The binder covers a mixed surface on its target, a probable nicotinate-nucleotide adenylyltransferase from unclassified Flavobacteriales. The patch runs across the face of a helix to neighbouring strands and loops, with charged side chains around it. All structures and binding effects described here come from computation, and none has been measured in an experiment.

Target sequence: MKIGLFFGTFDPPHLGHFEIVKKLINTKNFEEIWIVLSPLSPFKQNNLITSFHHRTVMLQKTFLDLNNVKICDVELKLSQPNYTIETLNYLQKSFLNYKYSIILGSDNFNKIHLWKDSQKIIKKFPLFVYPRKDHPLNNKLIKLNSIASLVHMKTIPISSSTIRSKIYSTDISNQLMPAVKDYILKNKLYI

Starting minibinder, 64 residues: SLLDIARDLLEIFDENPHGDDRKREMLAESIRRVLDEAAAEGDDPAEIERLRARLERLIEARDQ

The two are predicted to dock like this:
Amino acid sequence: MKIGLFFGTFDPPHLGHFEIVKKLINTKNFEEIWIVLSPLSPFKQNNLITSFHHRTVMLQKTFLDLNNVKICDVELKLSQPNYTIETLNYLQKSFLNYKYSIILGSDNFNKIHLWKDSQKIIKKFPLFVYPRKDHPLNNKLIKLNSIASLVHMKTIPISSSTIRSKIYSTDISNQLMPAVKDYILKNKLYI
Amino acid sequence: SLLDIARDLLEIFDENPHGDDRKREMLAESIRRVLDEAAAEGDDPAEIERLRARLERLIEARDQ
Repeated sequence: MKIGLFFGTFDPPHLGHFEIVKKLINTKNFEEIWIVLSPLSPFKQNNLITSFHHRTVMLQKTFLDLNNVKICDVELKLSQPNYTIETLNYLQKSFLNYKYSIILGSDNFNKIHLWKDSQKIIKKFPLFVYPRKDHPLNNKLIKLNSIASLVHMKTIPISSSTIRSKIYSTDISNQLMPAVKDYILKNKLYI
Repeated sequence: SLLDIARDLLEIFDENPHGDDRKREMLAESIRRVLDEAAAEGDDPAEIERLRARLERLIEARDQ
């Protein structure tokens, strides 16, 4: 079974994430996409566990209608700080017949050489890179041992940081699933 | 609170009866994890057990 792994903080998840996942499911490169949620949040809360679980709820609401999309909380089981290579090793031991690929933005791809055991990751796991505004692919891609696949789509001008700053002051309802916006307001997240 | 999060996840689990076995299993595991953390934080044991029982009933009812 071919699984695309979409790592991130998703704080909050938004319609840009939804469109990336929907595009990738439609390309038939993966049978499933797993959202691998990072316990680390860009905005520190008093309780990182509570922040993680709030993001789990928001991800479930974002991808509710996509049966090929699963929310994976495996990084909570692993030592902190999380390293993607350790998550990949855990998943391979847990599901022996699965083929994993990594879905990442151009911002993270440009920094992949800084990841723990990056050469092992690049050699063993296909990379699918979606475009991010202000993070064009750089010449360091030429130095990688494997060729990353570019996801052909327009950049989507939606960011979690913008949503966090504007959710209470500006109508951004077209950037989130309605159920996610309602959840943020109900739980007073990102105040 | 963690108990409120568990209730929200249970509602999502109840609303998604047509998810495949893996999707439902992964969500159930997530709910169990939230409840285990609530127990570790010292939340009300009776409410935790009520929510665990609700999850198991929803699992058993999927084929109705």

In the binder's first helix, I5, D8, L9 and I12 lie along the target from T50 to K61. Its second helix extends from R22, beside the target's E32, to R33 and V34, near the target's D73 and H53. Each candidate makes one edit to the reference, the best design so far, which at first is the starting sequence.

Problem: What does L9S, in the binder's first helix, do to binding?

Solution: L9S is predicted to weaken binding greatly. Leucine rests against the target's V57, and with serine the binder has no reliable placement. A small polar group is probably a poor partner for this nonpolar spot.

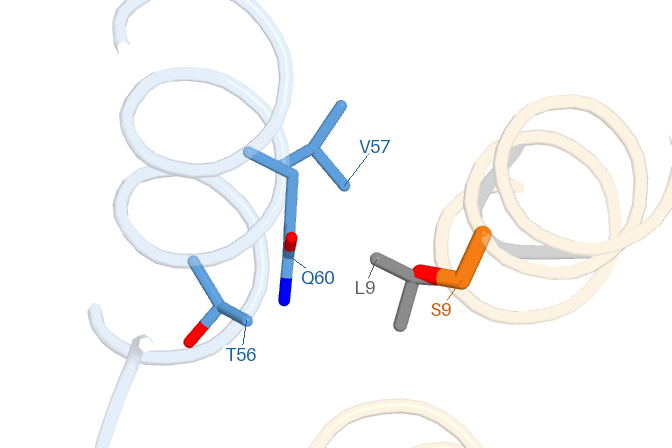
L9S is overlaid on the reference pose, with the old side chain gray, the new one orange and target residues T56, V57 and Q60 blue. Each close-up shows one of several predicted models, with close polar atoms joined by dashes; some don't hold up in repeat predictions, and the text doesn't count them.

Problem: How does L27F fare in the binder's second helix?

Solution: Predicted binding is about the same, so leucine stays. Both side chains lie against the target's Q60, and the binder's M26 gains contact with the target's W34. The ring seems to fit without adding much.

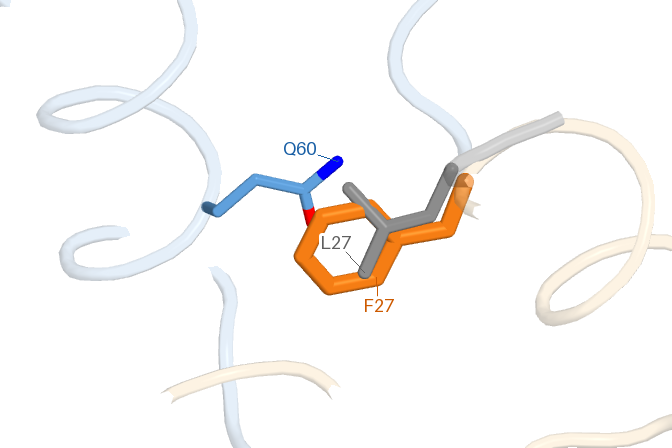
L27F is shown beside the target's Q60.

Problem: What happens one position earlier, with M26Y?

Solution: This edit is predicted to weaken binding. Methionine touches the target's K70 and C72, whereas tyrosine keeps K70, leaves C72 and hydrogen bonds to E32. The binder also loses the salt bridge from D20 to the target's K70 and the hydrogen bond from R22 to the target's Y98. These losses may outweigh the new bond.

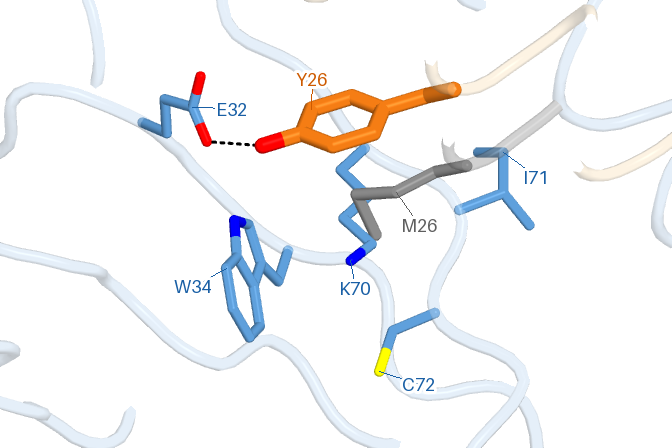
M26Y appears among target residues E32, W34, K70 and C72.

Problem: What follows when L9H puts a ring in the first helix?

Solution: A large loss of binding is predicted. Where leucine meets the target's V57, histidine yields no dependable complex. Since a small and a large polar replacement both fare badly, nonpolar character probably matters here.

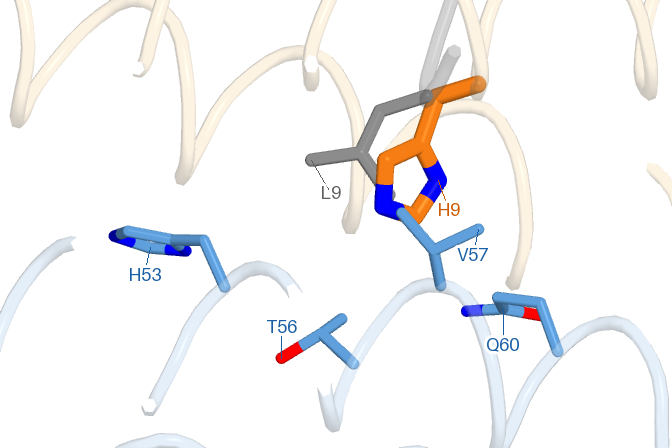
L9H is drawn with the target's H53, T56, V57 and Q60.

Problem: How does the second helix respond to L27Y?

Solution: L27Y is predicted to weaken binding sharply. Leucine sits against the target's Q60, but this candidate cannot be placed with confidence. Tyrosine differs from the tolerated phenylalanine only by a hydroxyl, which may lack room or a hydrogen-bonding partner.

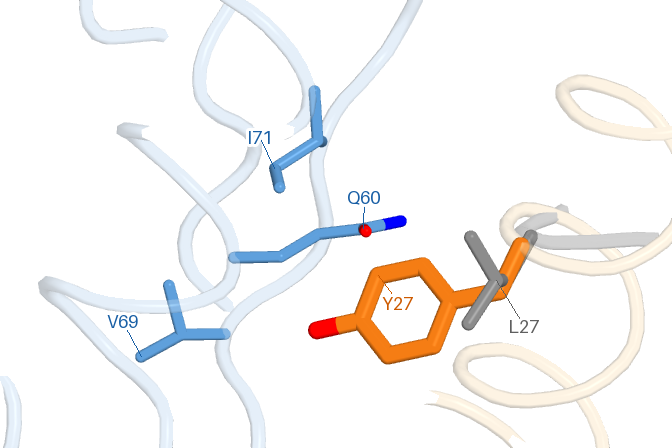
L27Y is shown near the target's Q60, V69 and I71.

Problem: What is the effect of E37L, farther along that helix?

Solution: Binding is expected to be much weaker. Glutamate only grazes the target's I49 and H53, yet leucine leaves the binding arrangement uncertain. Such light contacts do not explain so large an effect.

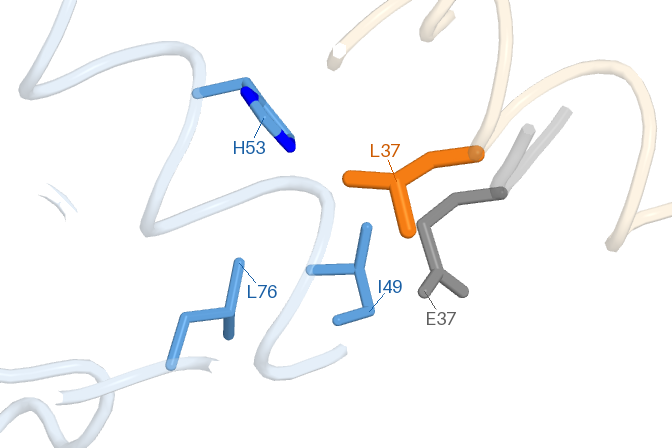
E37L appears with target residues I49, H53 and L76.

Problem: What comes of R33Y, which trades a charge in the second helix for a ring?

Solution: The trade is predicted to weaken binding severely. Arginine forms a salt bridge with the target's D73 and lies along L76 and the like-charged K77. With tyrosine, no convincing pose emerges, perhaps because a neutral ring cannot replace the charge pair.

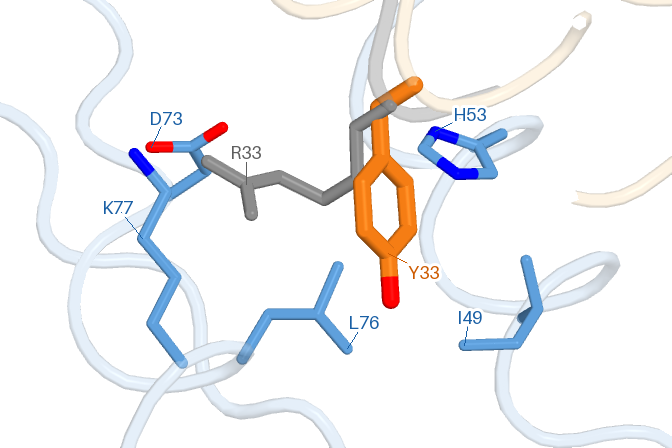
R33Y is drawn beside the target's D73, L76 and K77.

Problem: How does I5L, near the start of the first helix, compare with the reference?

Solution: Its predicted binding is far weaker. Isoleucine nestles against the target's T50, H53 and H54, while leucine gives no trustworthy placement. The two are equal in size and both nonpolar, which points to shape as the cause.

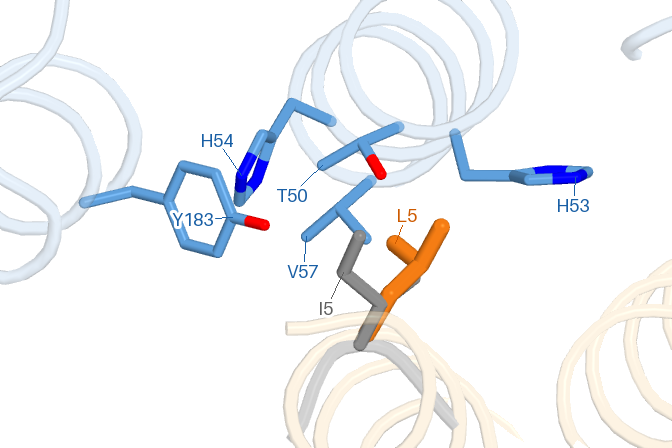
I5L is overlaid on the reference pose near the target's T50, H53 and H54.

Problem: What does lengthening an acid in the first helix with D8E do?

Solution: D8E is predicted to strengthen binding, and this candidate becomes the reference. Like aspartate, glutamate touches the target's V57 and Y183 and pairs with K186, but it adds a salt bridge to K61. The extra methylene probably lets it reach both lysines.

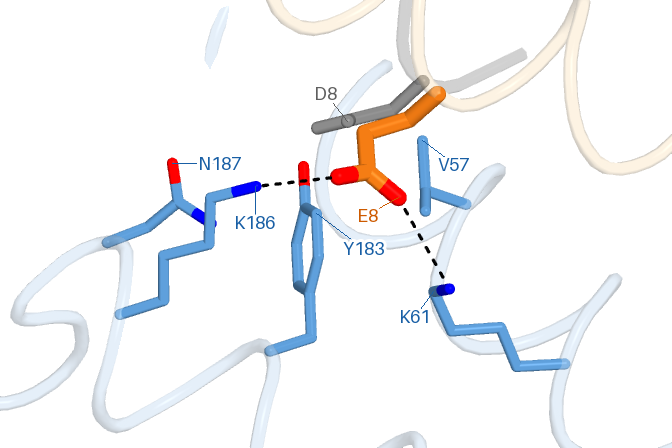
D8E is shown among the target's V57, K61, Y183 and K186.

Problem: With E8 in place, how does S30T in the second helix fare?

Solution: Modelled binding hardly changes, and serine is retained. Either residue only brushes the target's T56 and D73, so the added methyl group appears to have little to do.

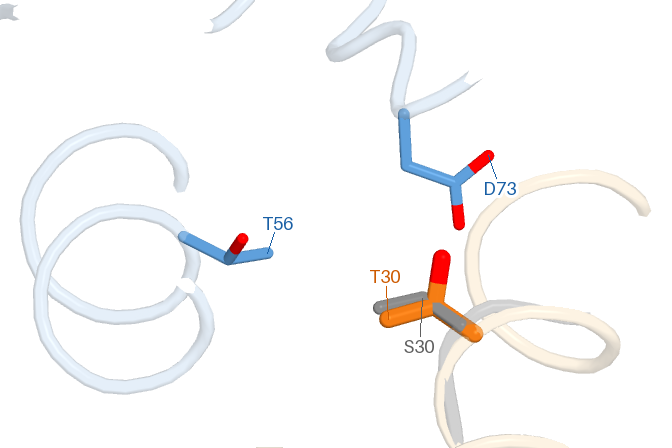
S30T appears beside target residues T56 and D73.

Problem: What does I5L do in a binder that carries E8?

Solution: Again it is predicted to weaken binding greatly. Isoleucine contacts the target's H53 and H54 in this reference, and the leucine candidate has no well-defined pose. The nearby glutamate does not rescue it.

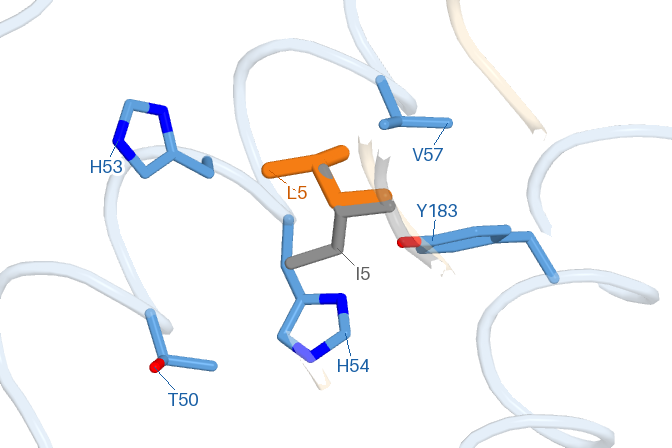
I5L is laid onto the reference pose by the target's H53, H54 and V57.

Problem: What results from G19N, in the loop between the binder's first two helices?

Solution: G19N is predicted to strengthen binding greatly and joins D8E in the reference. Asparagine, like glycine, scarcely reaches the target's N67, but contacts appear elsewhere. The binder's D20 makes a backbone hydrogen bond to N67, its K23 bonds to the backbone of the target's V69, and its R33 meets the target's L76. The benefit may be indirect, through a loop less flexible than it is with glycine.

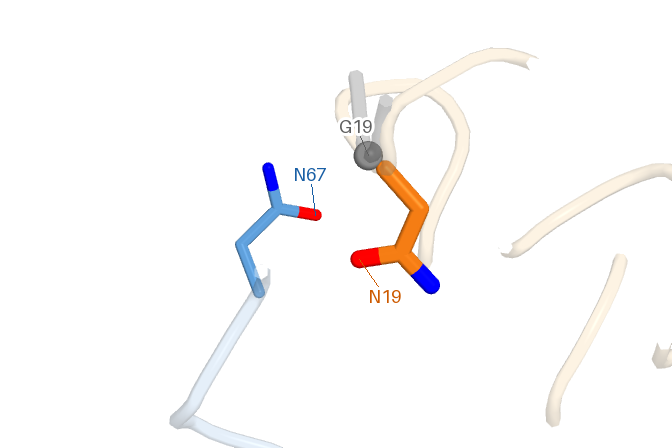
G19N is drawn next to the target's N67.

Problem: How does K23S, early in the second helix, affect binding?

Solution: Weaker binding is predicted. Lysine hydrogen bonds to the target backbone at L66 and V69 and lies against N67 and K70. Serine touches and bonds to K70 alone, and the binder's D20 loses its bond to N67. Serine is probably too short to reach those backbone oxygens.

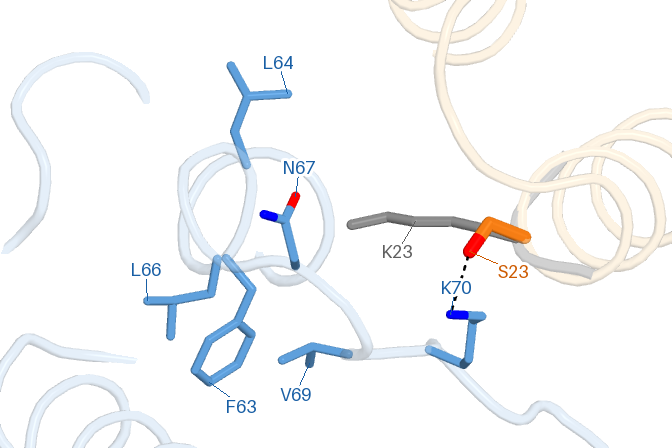
K23S is shown with the target's L66, N67, V69 and K70.

Problem: What happens when I5P places proline in the first helix?

Solution: Proline is predicted to strengthen binding and is carried forward. It keeps isoleucine's contacts with the target's H53 and H54. The binder's L2, L9 and M26 gain contact with the target's T50, T56 and W34 respectively, while its R33 leaves H53. Helices often tolerate proline near their start, and its compact ring may let this one settle in a way leucine does not.

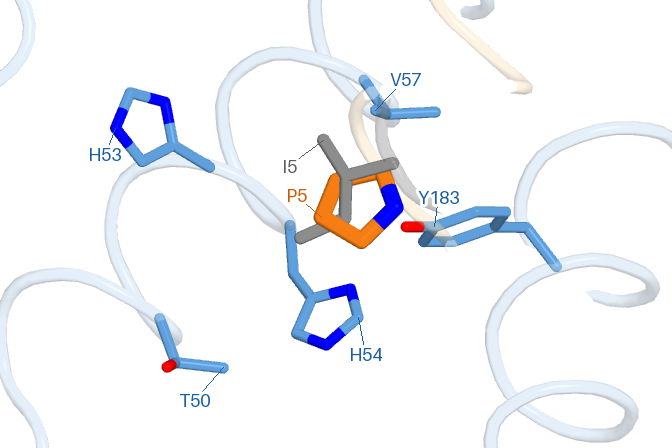
I5P appears near target residues T50, H53 and H54.

Problem: What does M26R, adding a positive charge to the second helix, bring?

Solution: M26R is predicted to weaken binding. Methionine spans the target's W34, K70 and C72. Arginine pairs with the target's E32, but gives up W34 and C72 and sits against the like-charged K70. As with tyrosine, C72 contact and the salt bridge from the binder's D20 to K70 both disappear, suggesting a shared cause.

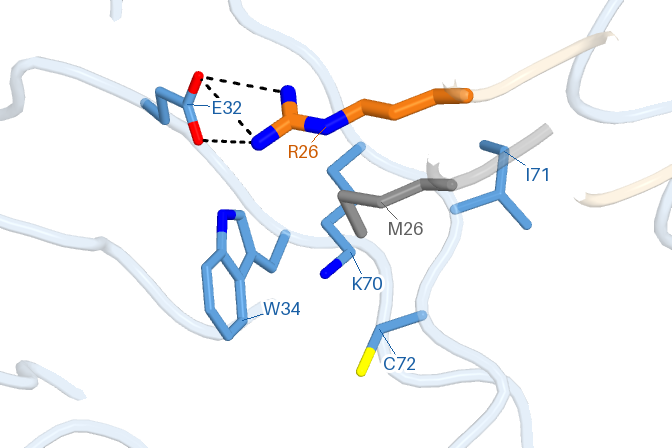
M26R is drawn among the target's E32, W34, K70 and C72.

Problem: What follows from removing a hydroxyl with S30A?

Solution: Predicted binding is essentially unchanged, and the reference stands. Serine here hydrogen bonds to the target's D73, which alanine merely skims, and the binder's M26 loses touch with the target's W34. Neither contact seems decisive.

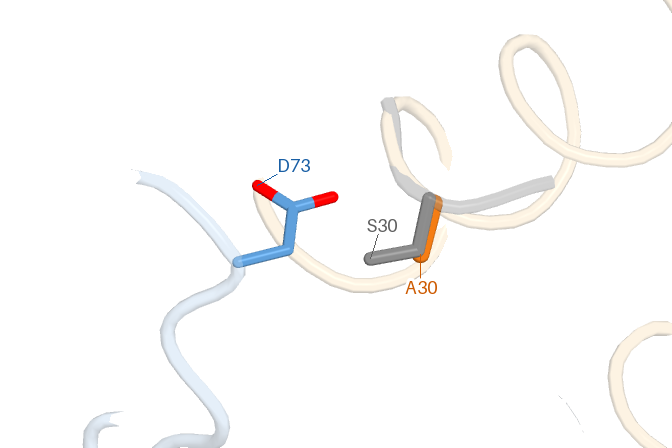
S30A is shown beside the target's D73.

Problem: How does R22I fare at the start of the second helix?

Solution: It is predicted to weaken binding substantially. Arginine rests on the target's M1, forms a salt bridge with E32 and hydrogen bonds to Y98. Isoleucine touches only the target's K70. Losing that polar network probably costs more than is gained by removing a positive charge near K70.

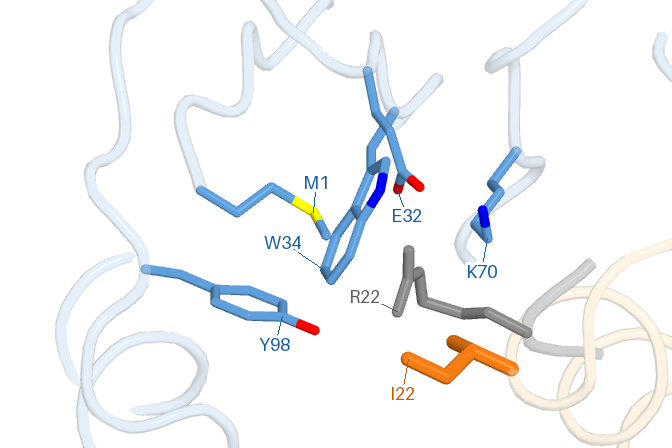
R22I appears with target residues M1, E32, K70 and Y98.

The best design overall carries I5P, D8E and G19N. Its interface is modelled with confidence, and it is predicted to bind far more strongly than the starting design.

Final sequence: SLLDPARELLEIFDENPHNDDRKREMLAESIRRVLDEAAAEGDDPAEIERLRARLERLIEARDQ

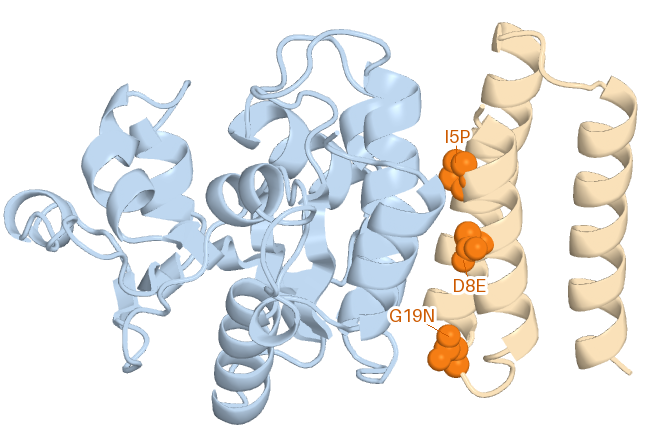
The whole complex shows the target in pale blue, the binder in pale orange and the side chains changed from the start as orange spheres.

For this target, the predictions favor closely fitted nonpolar side chains bordered by long charged ones. In the binder's first helix, that means proline at 5 against the target's H53 and H54, leucine at 9 on V57, and glutamate at 8 between K61 and K186. In the loop, asparagine is preferred to glycine at 19.

In the second helix, they favor arginines at 22 and 33 for the target's E32 and D73, lysine at 23 for the target backbone, methionine at 26 over C72, and glutamate at 37 near H53. Position 27 accepts leucine or phenylalanine, and 30 accepts serine, threonine or alanine. The predictions argue against leucine at 5 or 37, polar residues at 9, shorter uncharged residues at 22 or 23, arginine at 26, and tyrosine at 26, 27 or 33.